The target is an Imm50 family immunity protein from Streptomyces.

Target sequence: MSASDWHRTLDHLGELGDLYETLPPLNLCDPFYVHFDEREESVTVGFTTTVEPSAPPPGWLENAVNTVEFYLLFSGVAEARVFGWGPAQAQHAGLAVKDGRVLATLGNPGTGVEFRARSVHVSKTRVYKAAVSP

Starting nanobody, numbered sequentially like the target: QVQLVESGGGLVQPGGSLRLSCAASGFGFTTRIMGWYRQAPGKQRELVARFVRGGITNYADSVKGRFTISGDNAKNTVYLQMNSLKPEDTAVYYCNAIVKGLYLFSRLYQYWGQGTQVTVSS

Predicted structure:
Amino acid sequence: MSASDWHRTLDHLGELGDLYETLPPLNLCDPFYVHFDEREESVTVGFTTTVEPSAPPPGWLENAVNTVEFYLLFSGVAEARVFGWGPAQAQHAGLAVKDGRVLATLGNPGTGVEFRARSVHVSKTRVYKAAVSP
Amino acid sequence: QVQLVESGGGLVQPGGSLRLSCAASGFGFTTRIMGWYRQAPGKQRELVARFVRGGITNYADSVKGRFTISGDNAKNTVYLQMNSLKPEDTAVYYCNAIVKGLYLFSRLYQYWGQGTQVTVSS
């Protein structure tokens, strides 16, 4: 499954569907957060994208809003693997359906996260300006 | 660390043209947006134009049709071609970049250049 087809894996889009007529390809979205919860059998991955919404909120350009943040909640997670630690030279984010499960892959061959889930949906979305670097 | 270096400002007569450029230098990052803002004396800094990853451009209404932004994401460089310049375009022009570091799970940050003066007067 390509980065442009990842919407087909989602149970629902939540508020992200209000911003985008067509979701940005996942490889134009940057992970910034991951939380593994073994007790709930869940993984939450936070993404940011700078792809402009097709239906931006009022004031998007005037207020220099530049970032859409959304979270994917994966449920029924199994086979979670974290490998490598440190900077990643190239970054990939992908979702595919394989054997009736969602396969999530984030990172590159040397540093990354992989897991399988029964389902995934967008759990929260917000917009803001990226923080000024100190 | 990321540094933004602007060039191309100067004094020009109304109706003239200038081309600004900005290069983001350093290592350990990739750009997501590069763009230009401007600030006239006594006014707030305002967006002029953005070059977004994926080739998308955005312009303030006041410059549409006169200014063109272009960029080379592989070189982390953005250009602003300013045509048909008017006295109200007089301002300090600042380069802005939104960047992602090399760590897989990292937030985006923005950086500002020091600015380049554009003066349009007869």

All structures and binding outcomes here come from computation, not measurement.

With arginine 53 to histidine and tyrosine 109 to glutamate in place, the binder's predicted binding rises. In CDR2, His53 still packs against target Leu28 but gives up the arginine's hydrogen bond to that backbone and its salt bridge with target Asp30. In CDR3, Glu109 only grazes target Ala131 and Ser133, where the tyrosine rested. These losses do not explain the gain. The mutant becomes the parent.

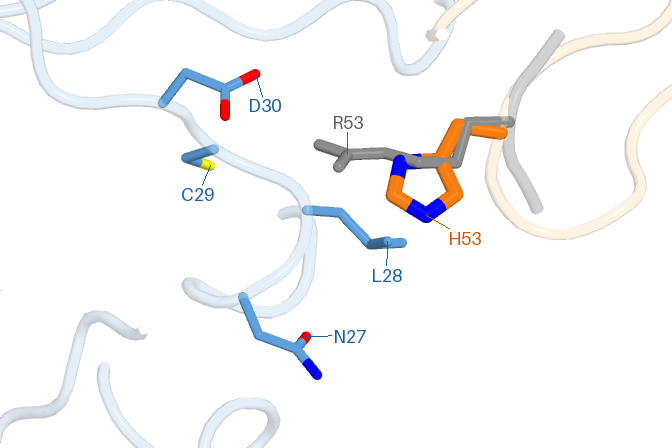
Arginine 53 to histidine near target Leu28 and Asp30, with the old side chain gray, the new one orange and target residues blue. Here and below, any dashes link polar atoms that lie close in one sampled model; the text follows the consensus of the predictions, so the two can differ.

In a word, the prediction for phenylalanine 105 to isoleucine is worse, and by a wide margin. The parent's CDR3 ring sits among target Pro31, Phe32, Tyr33, Val34, Leu106 and Val113, whereas the mutant has no reliable docked position. A smaller, branched side chain probably cannot fill this largely hydrophobic pocket. Phe105 stays.

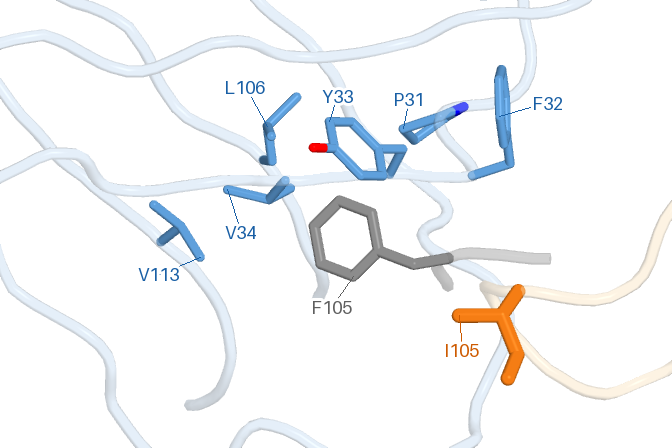
Phenylalanine 105 to isoleucine among target Pro31, Phe32, Tyr33, Val34, Leu106 and Val113.

Carrying arginine 32 to asparagine, the binder is predicted to bind far worse than the parent. Arg32, in CDR1, forms a salt bridge with target Asp30 and lies against target Thr50. Asparagine is shorter and neutral, which may be why no convincing complex emerges. The edit is dropped.

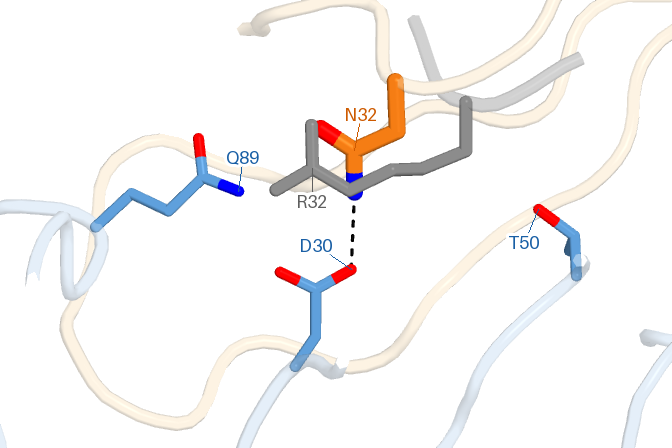
Arginine 32 to asparagine beside target Asp30 and Thr50.

The form with asparagine 58 to phenylalanine and leucine 108 to serine is expected to grip the target much less tightly. Phenylalanine cannot make the hydrogen bond from CDR2 Asn58 to target Glu52, and serine lacks the bulk that CDR3 Leu108 sets against target Asp30. The mutant cannot be placed with confidence, and either edit could be responsible. Neither is kept.

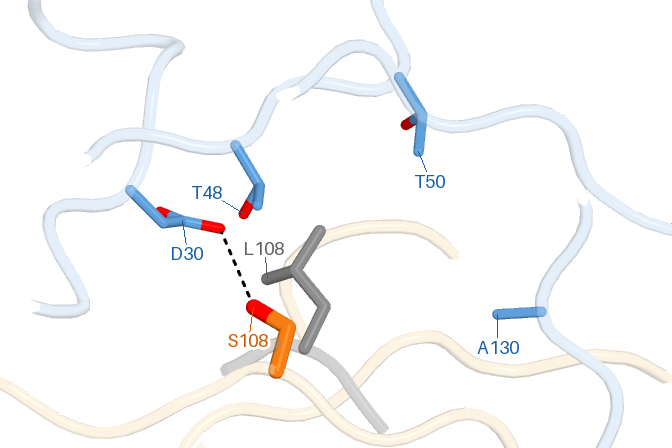
Leucine 108 to serine near target Asp30, Thr48, Thr50 and Ala130.

The likely effect of threonine 31 to valine is that predicted binding gets stronger. Neither residue at this CDR1 position touches the target consistently, although binder Tyr111 regains a hydrogen bond to target Ser133 that it had in the starting design. Replacing the hydroxyl with a methyl group may act indirectly, perhaps through loop shape. Val31 is carried forward.

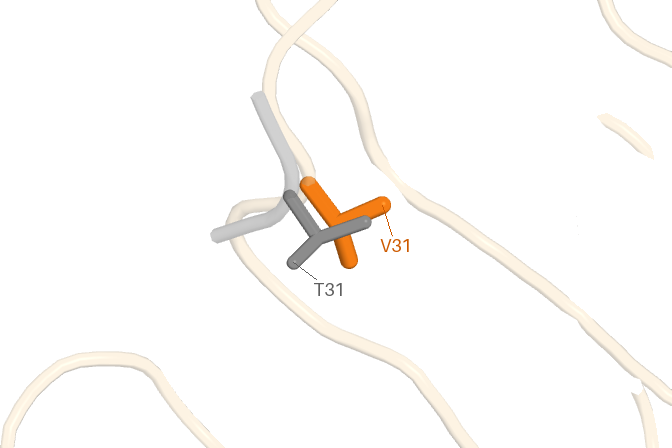
Threonine 31 to valine, with no target residue near enough to draw.

With leucine 102 to valine and glutamine 110 to aspartate in place, both in CDR3, computed binding rises. Val102 no longer reaches target Gln89 but keeps the packing on Pro87 and the main-chain hydrogen bonds to Ala88 and Gln91. Asp110 trades the glutamine's hydrogen bonds along target Ala130, Ala131 and Ser133 for one to the Val132 backbone. Elsewhere, binder Ser106 gains a backbone bond with target Pro31, while binder Tyr111 leaves Ser133. Neither edit can be credited alone, and both enter the parent.

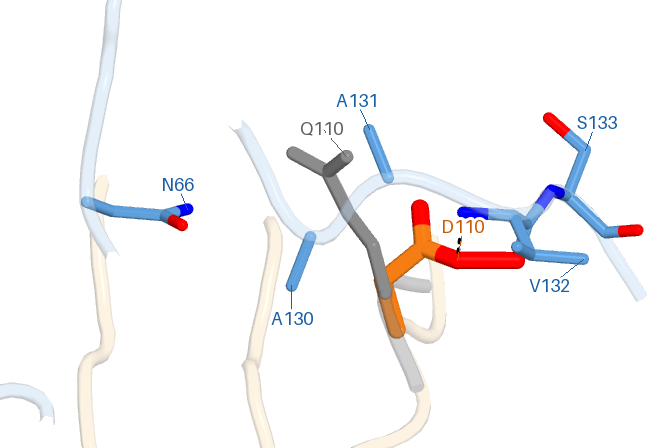
Glutamine 110 to aspartate alongside target Ala130, Ala131, Val132 and Ser133.

Taken together, lysine 100 to threonine, glycine 101 to asparagine and valine 102 to leucine are predicted to be far worse. The binder docks differently, and none of these CDR3 positions holds a stable contact. Lys100 had packed on target Asp30 and donated a hydrogen bond to the Pro31 backbone. Since earlier parents carried Leu102, the lost lysine or the lost flexibility of glycine is the likelier cause. The parent is unchanged.

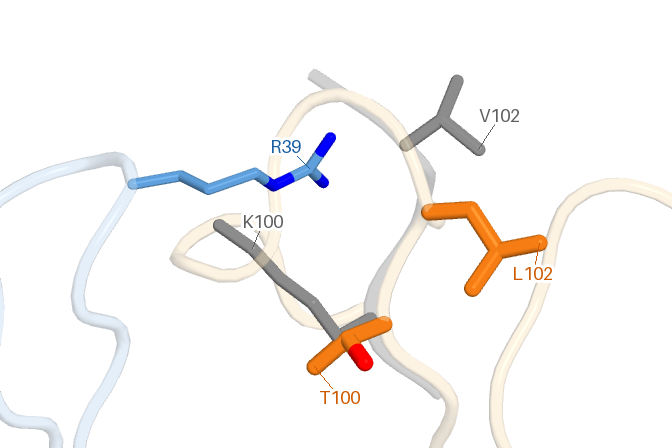
Valine 102 to leucine and lysine 100 to threonine near target Arg39, with the old binder superimposed on the new pose.

Carrying valine 52 to isoleucine, tyrosine 103 to glycine and aspartate 110 to glutamate, the binder is expected to bind far worse than the parent. No dependable pose is found. Binder Val52, in CDR2, had only brushed target Thr50, and Asp110 had met target Ala131 and Val132. Glycine removes the CDR3 ring that covers target Gly86 and Pro87, a plausible but untested cause. All three edits are discarded.

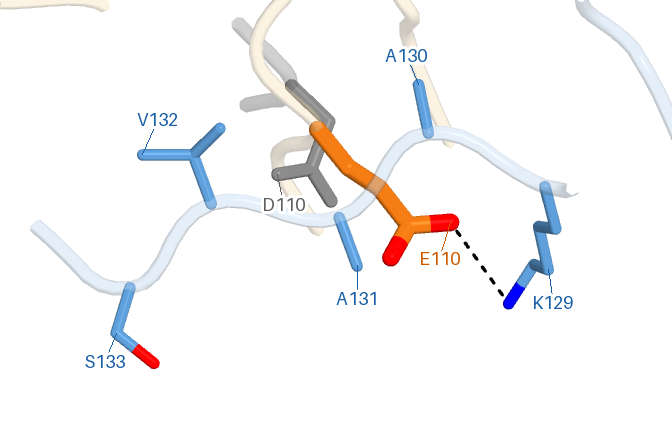
Aspartate 110 to glutamate beside target residues Lys129 through Ser133.

The form with arginine 50 to glutamine and serine 106 to threonine grips the target much less tightly in the model. In CDR2, Gln50 loses the arginine's hydrogen bond to the target Val65 backbone and scarcely reaches Asn66. In CDR3, Thr106 loses the backbone bond with target Pro31. Shorter reach at the first site or crowding by the added methyl at the second could account for this. Neither edit is retained.

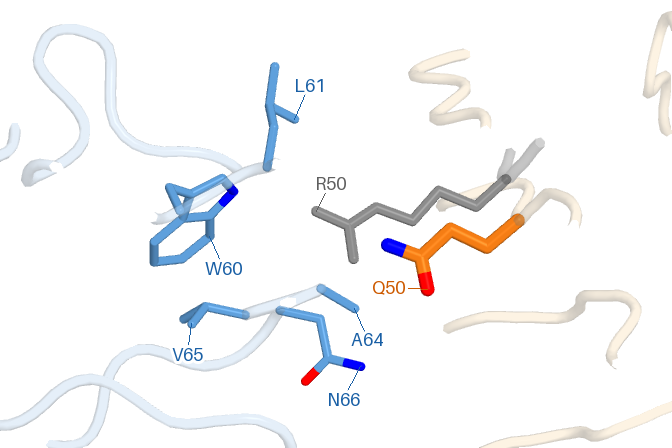
Arginine 50 to glutamine near target Ala64, Val65 and Asn66.

The likely effect of valine 102 to leucine with aspartate 110 to glutamate is that predicted binding gets neither stronger nor weaker. Leu102 preserves the valine's contacts and adds packing on target Gln89. Glu110 stays against target Ala131 and bonds to Ser133 instead of Val132. This tolerance suggests that neither edit drove the earlier losses in which it took part. The parent keeps Val102 and Asp110.

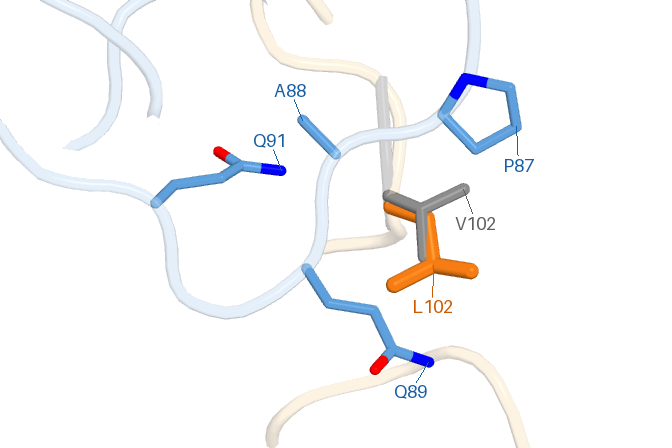
Valine 102 to leucine beside target Pro87, Ala88, Gln89 and Gln91.

With isoleucine 33 to alanine, isoleucine 56 to phenylalanine and aspartate 110 to glutamine in place, modelled binding rises. Ala33, in CDR1, keeps target Thr50 but releases Asn66. Phe56, in CDR2, lies against target Leu28 and Val51, where the isoleucine met Glu52. Gln110 recovers its hydrogen bonds along target Ala130, Ala131 and Ser133 and adds one to Asn66. Binder Arg32 and Arg50 now both bond to target Thr50. The ring's hydrophobic packing and the glutamine's reach may each help, though their shares are unknown. This mutant is the new parent.

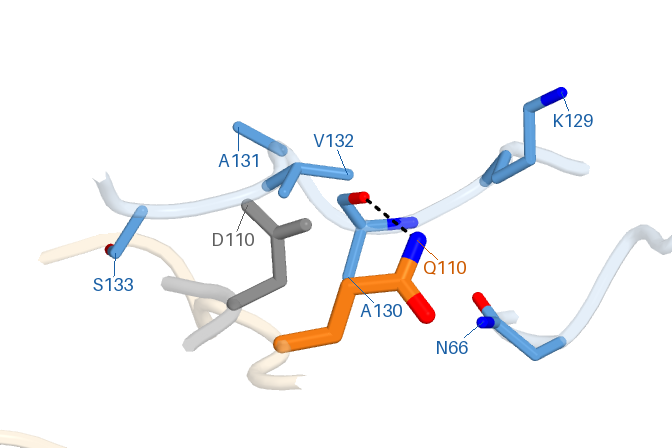
Aspartate 110 to glutamine near target Asn66 and residues Lys129 through Ser133.

The short verdict predicted for arginine 32 to asparagine with valine 102 to leucine is far worse. Leu102 makes the same contacts as valine. Asn32 hydrogen-bonds to target Asp30, but the salt bridge and the bond to target Thr50 disappear. Together with the earlier single edit, this suggests that a neutral hydrogen bond cannot replace the charge and length of arginine here. The parent stands.

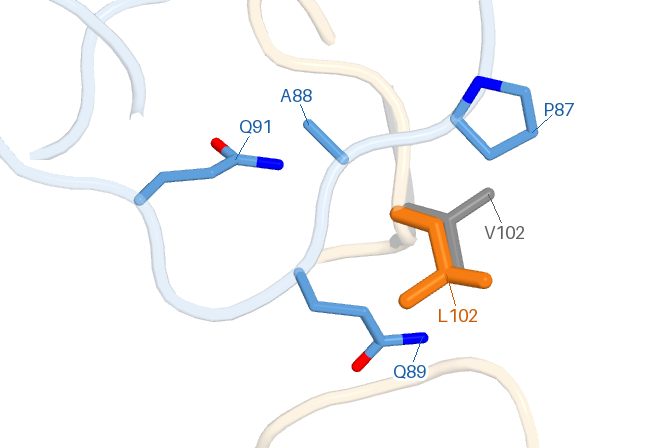
Valine 102 to leucine near target Pro87, Ala88 and Gln91.

Carrying the CDR3 edits isoleucine 98 to valine, leucine 104 to isoleucine and glutamine 110 to aspartate, the binder is computed to bind far worse than the parent. Val98 retains target Thr50 but falls short of Asn66. Ile104 shifts from target Pro31 and Leu106 toward Ala88 and Thr111, and Asp110 loses the glutamine's hydrogen bonds. Because an earlier parent accommodated Asp110, the altered hydrophobic fit may matter as well. None is adopted.

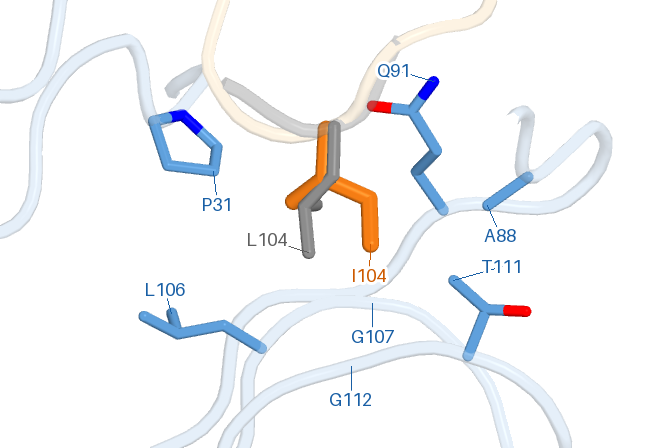
Leucine 104 to isoleucine among target Pro31, Ala88, Gln91, Leu106 and Thr111.

The glycine 54 to alanine form of the binder is predicted to grip the target less tightly. Alanine packs against target Leu28, which glycine hardly touches, so the contacts do not account for the decline. This CDR2 position may need a backbone conformation that glycine adopts more easily. Gly54 stays.

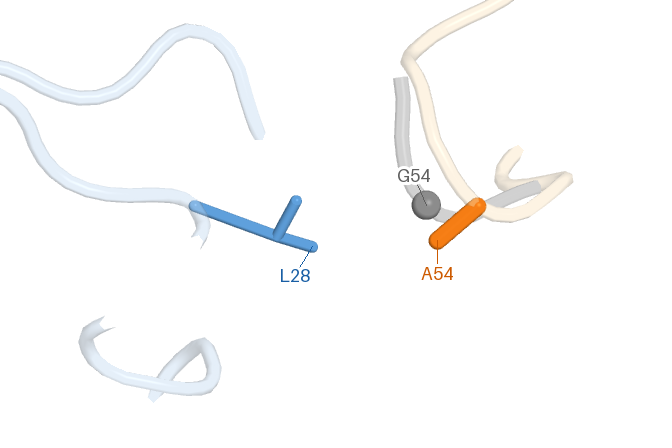
Glycine 54 to alanine next to target Leu28.

The likely effect of histidine 53 to phenylalanine, phenylalanine 56 to isoleucine and valine 102 to aspartate is that predicted binding gets much weaker. The binder takes up another pose: both CDR2 residues leave target Leu28, with Phe53 skimming Asn27 and Ile56 meeting Ser4. Asp102 has no lasting contact. A charge may be poorly suited to packing on target Pro87, but the edits are not tested separately. All are set aside.

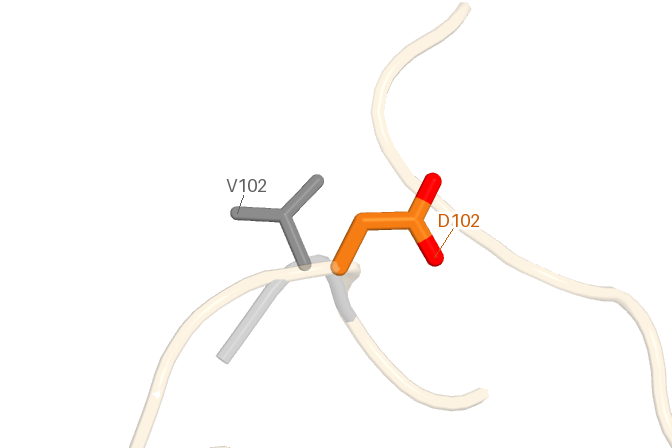
Valine 102 to aspartate, with the old binder superimposed on the new pose and no target residue near enough to draw.

The best design carries Val31, Ala33, His53, Phe56, Val102 and Glu109. It has a confidently modelled interface and is predicted to bind far better than the starting nanobody.

Final sequence: QVQLVESGGGLVQPGGSLRLSCAASGFGFTVRAMGWYRQAPGKQRELVARFVHGGFTNYADSVKGRFTISGDNAKNTVYLQMNSLKPEDTAVYYCNAIVKGVYLFSRLEQYWGQGTQVTVSS

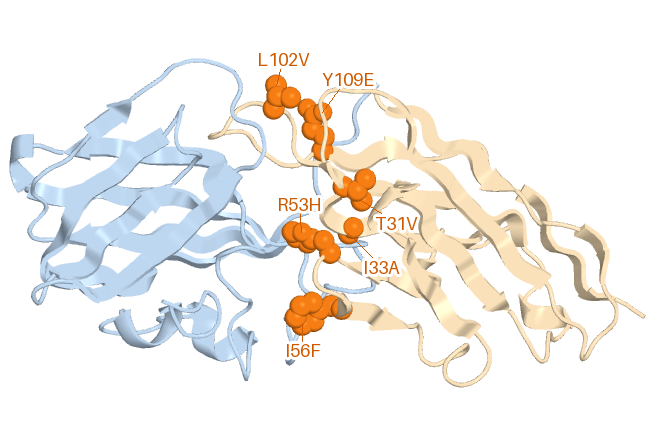
The final complex, with the target pale blue, the binder pale orange and side chains that differ from the start as orange spheres.

For this target, the predictions favor an aromatic ring at binder position 105, in the pocket lined by target Pro31 to Val34, Leu106 and Val113, and arginine at binder position 32, paired with target Asp30. Single edits also support valine at binder position 31 and glycine at 54.

Evidence from combined edits is less direct. In CDR3, it favors Lys100 at target Asp30 and Pro31, valine or leucine at 102 with Tyr103 against target Pro87, and Leu104 against target Leu106. Binder position 110 accepts several polar residues, with glutamine bonding most extensively along target Ala130 to Ser133. In CDR2, the best model sets His53 and Phe56 against target Leu28, extends Arg50 to target Thr50 and Asn66, and bonds Asn58 to target Glu52.

The predictions argue against isoleucine at binder position 105, asparagine at 32 and alanine at 54. More tentatively, they discourage removing the ring at 103, shortening 50 or 100, and placing a charge at 102.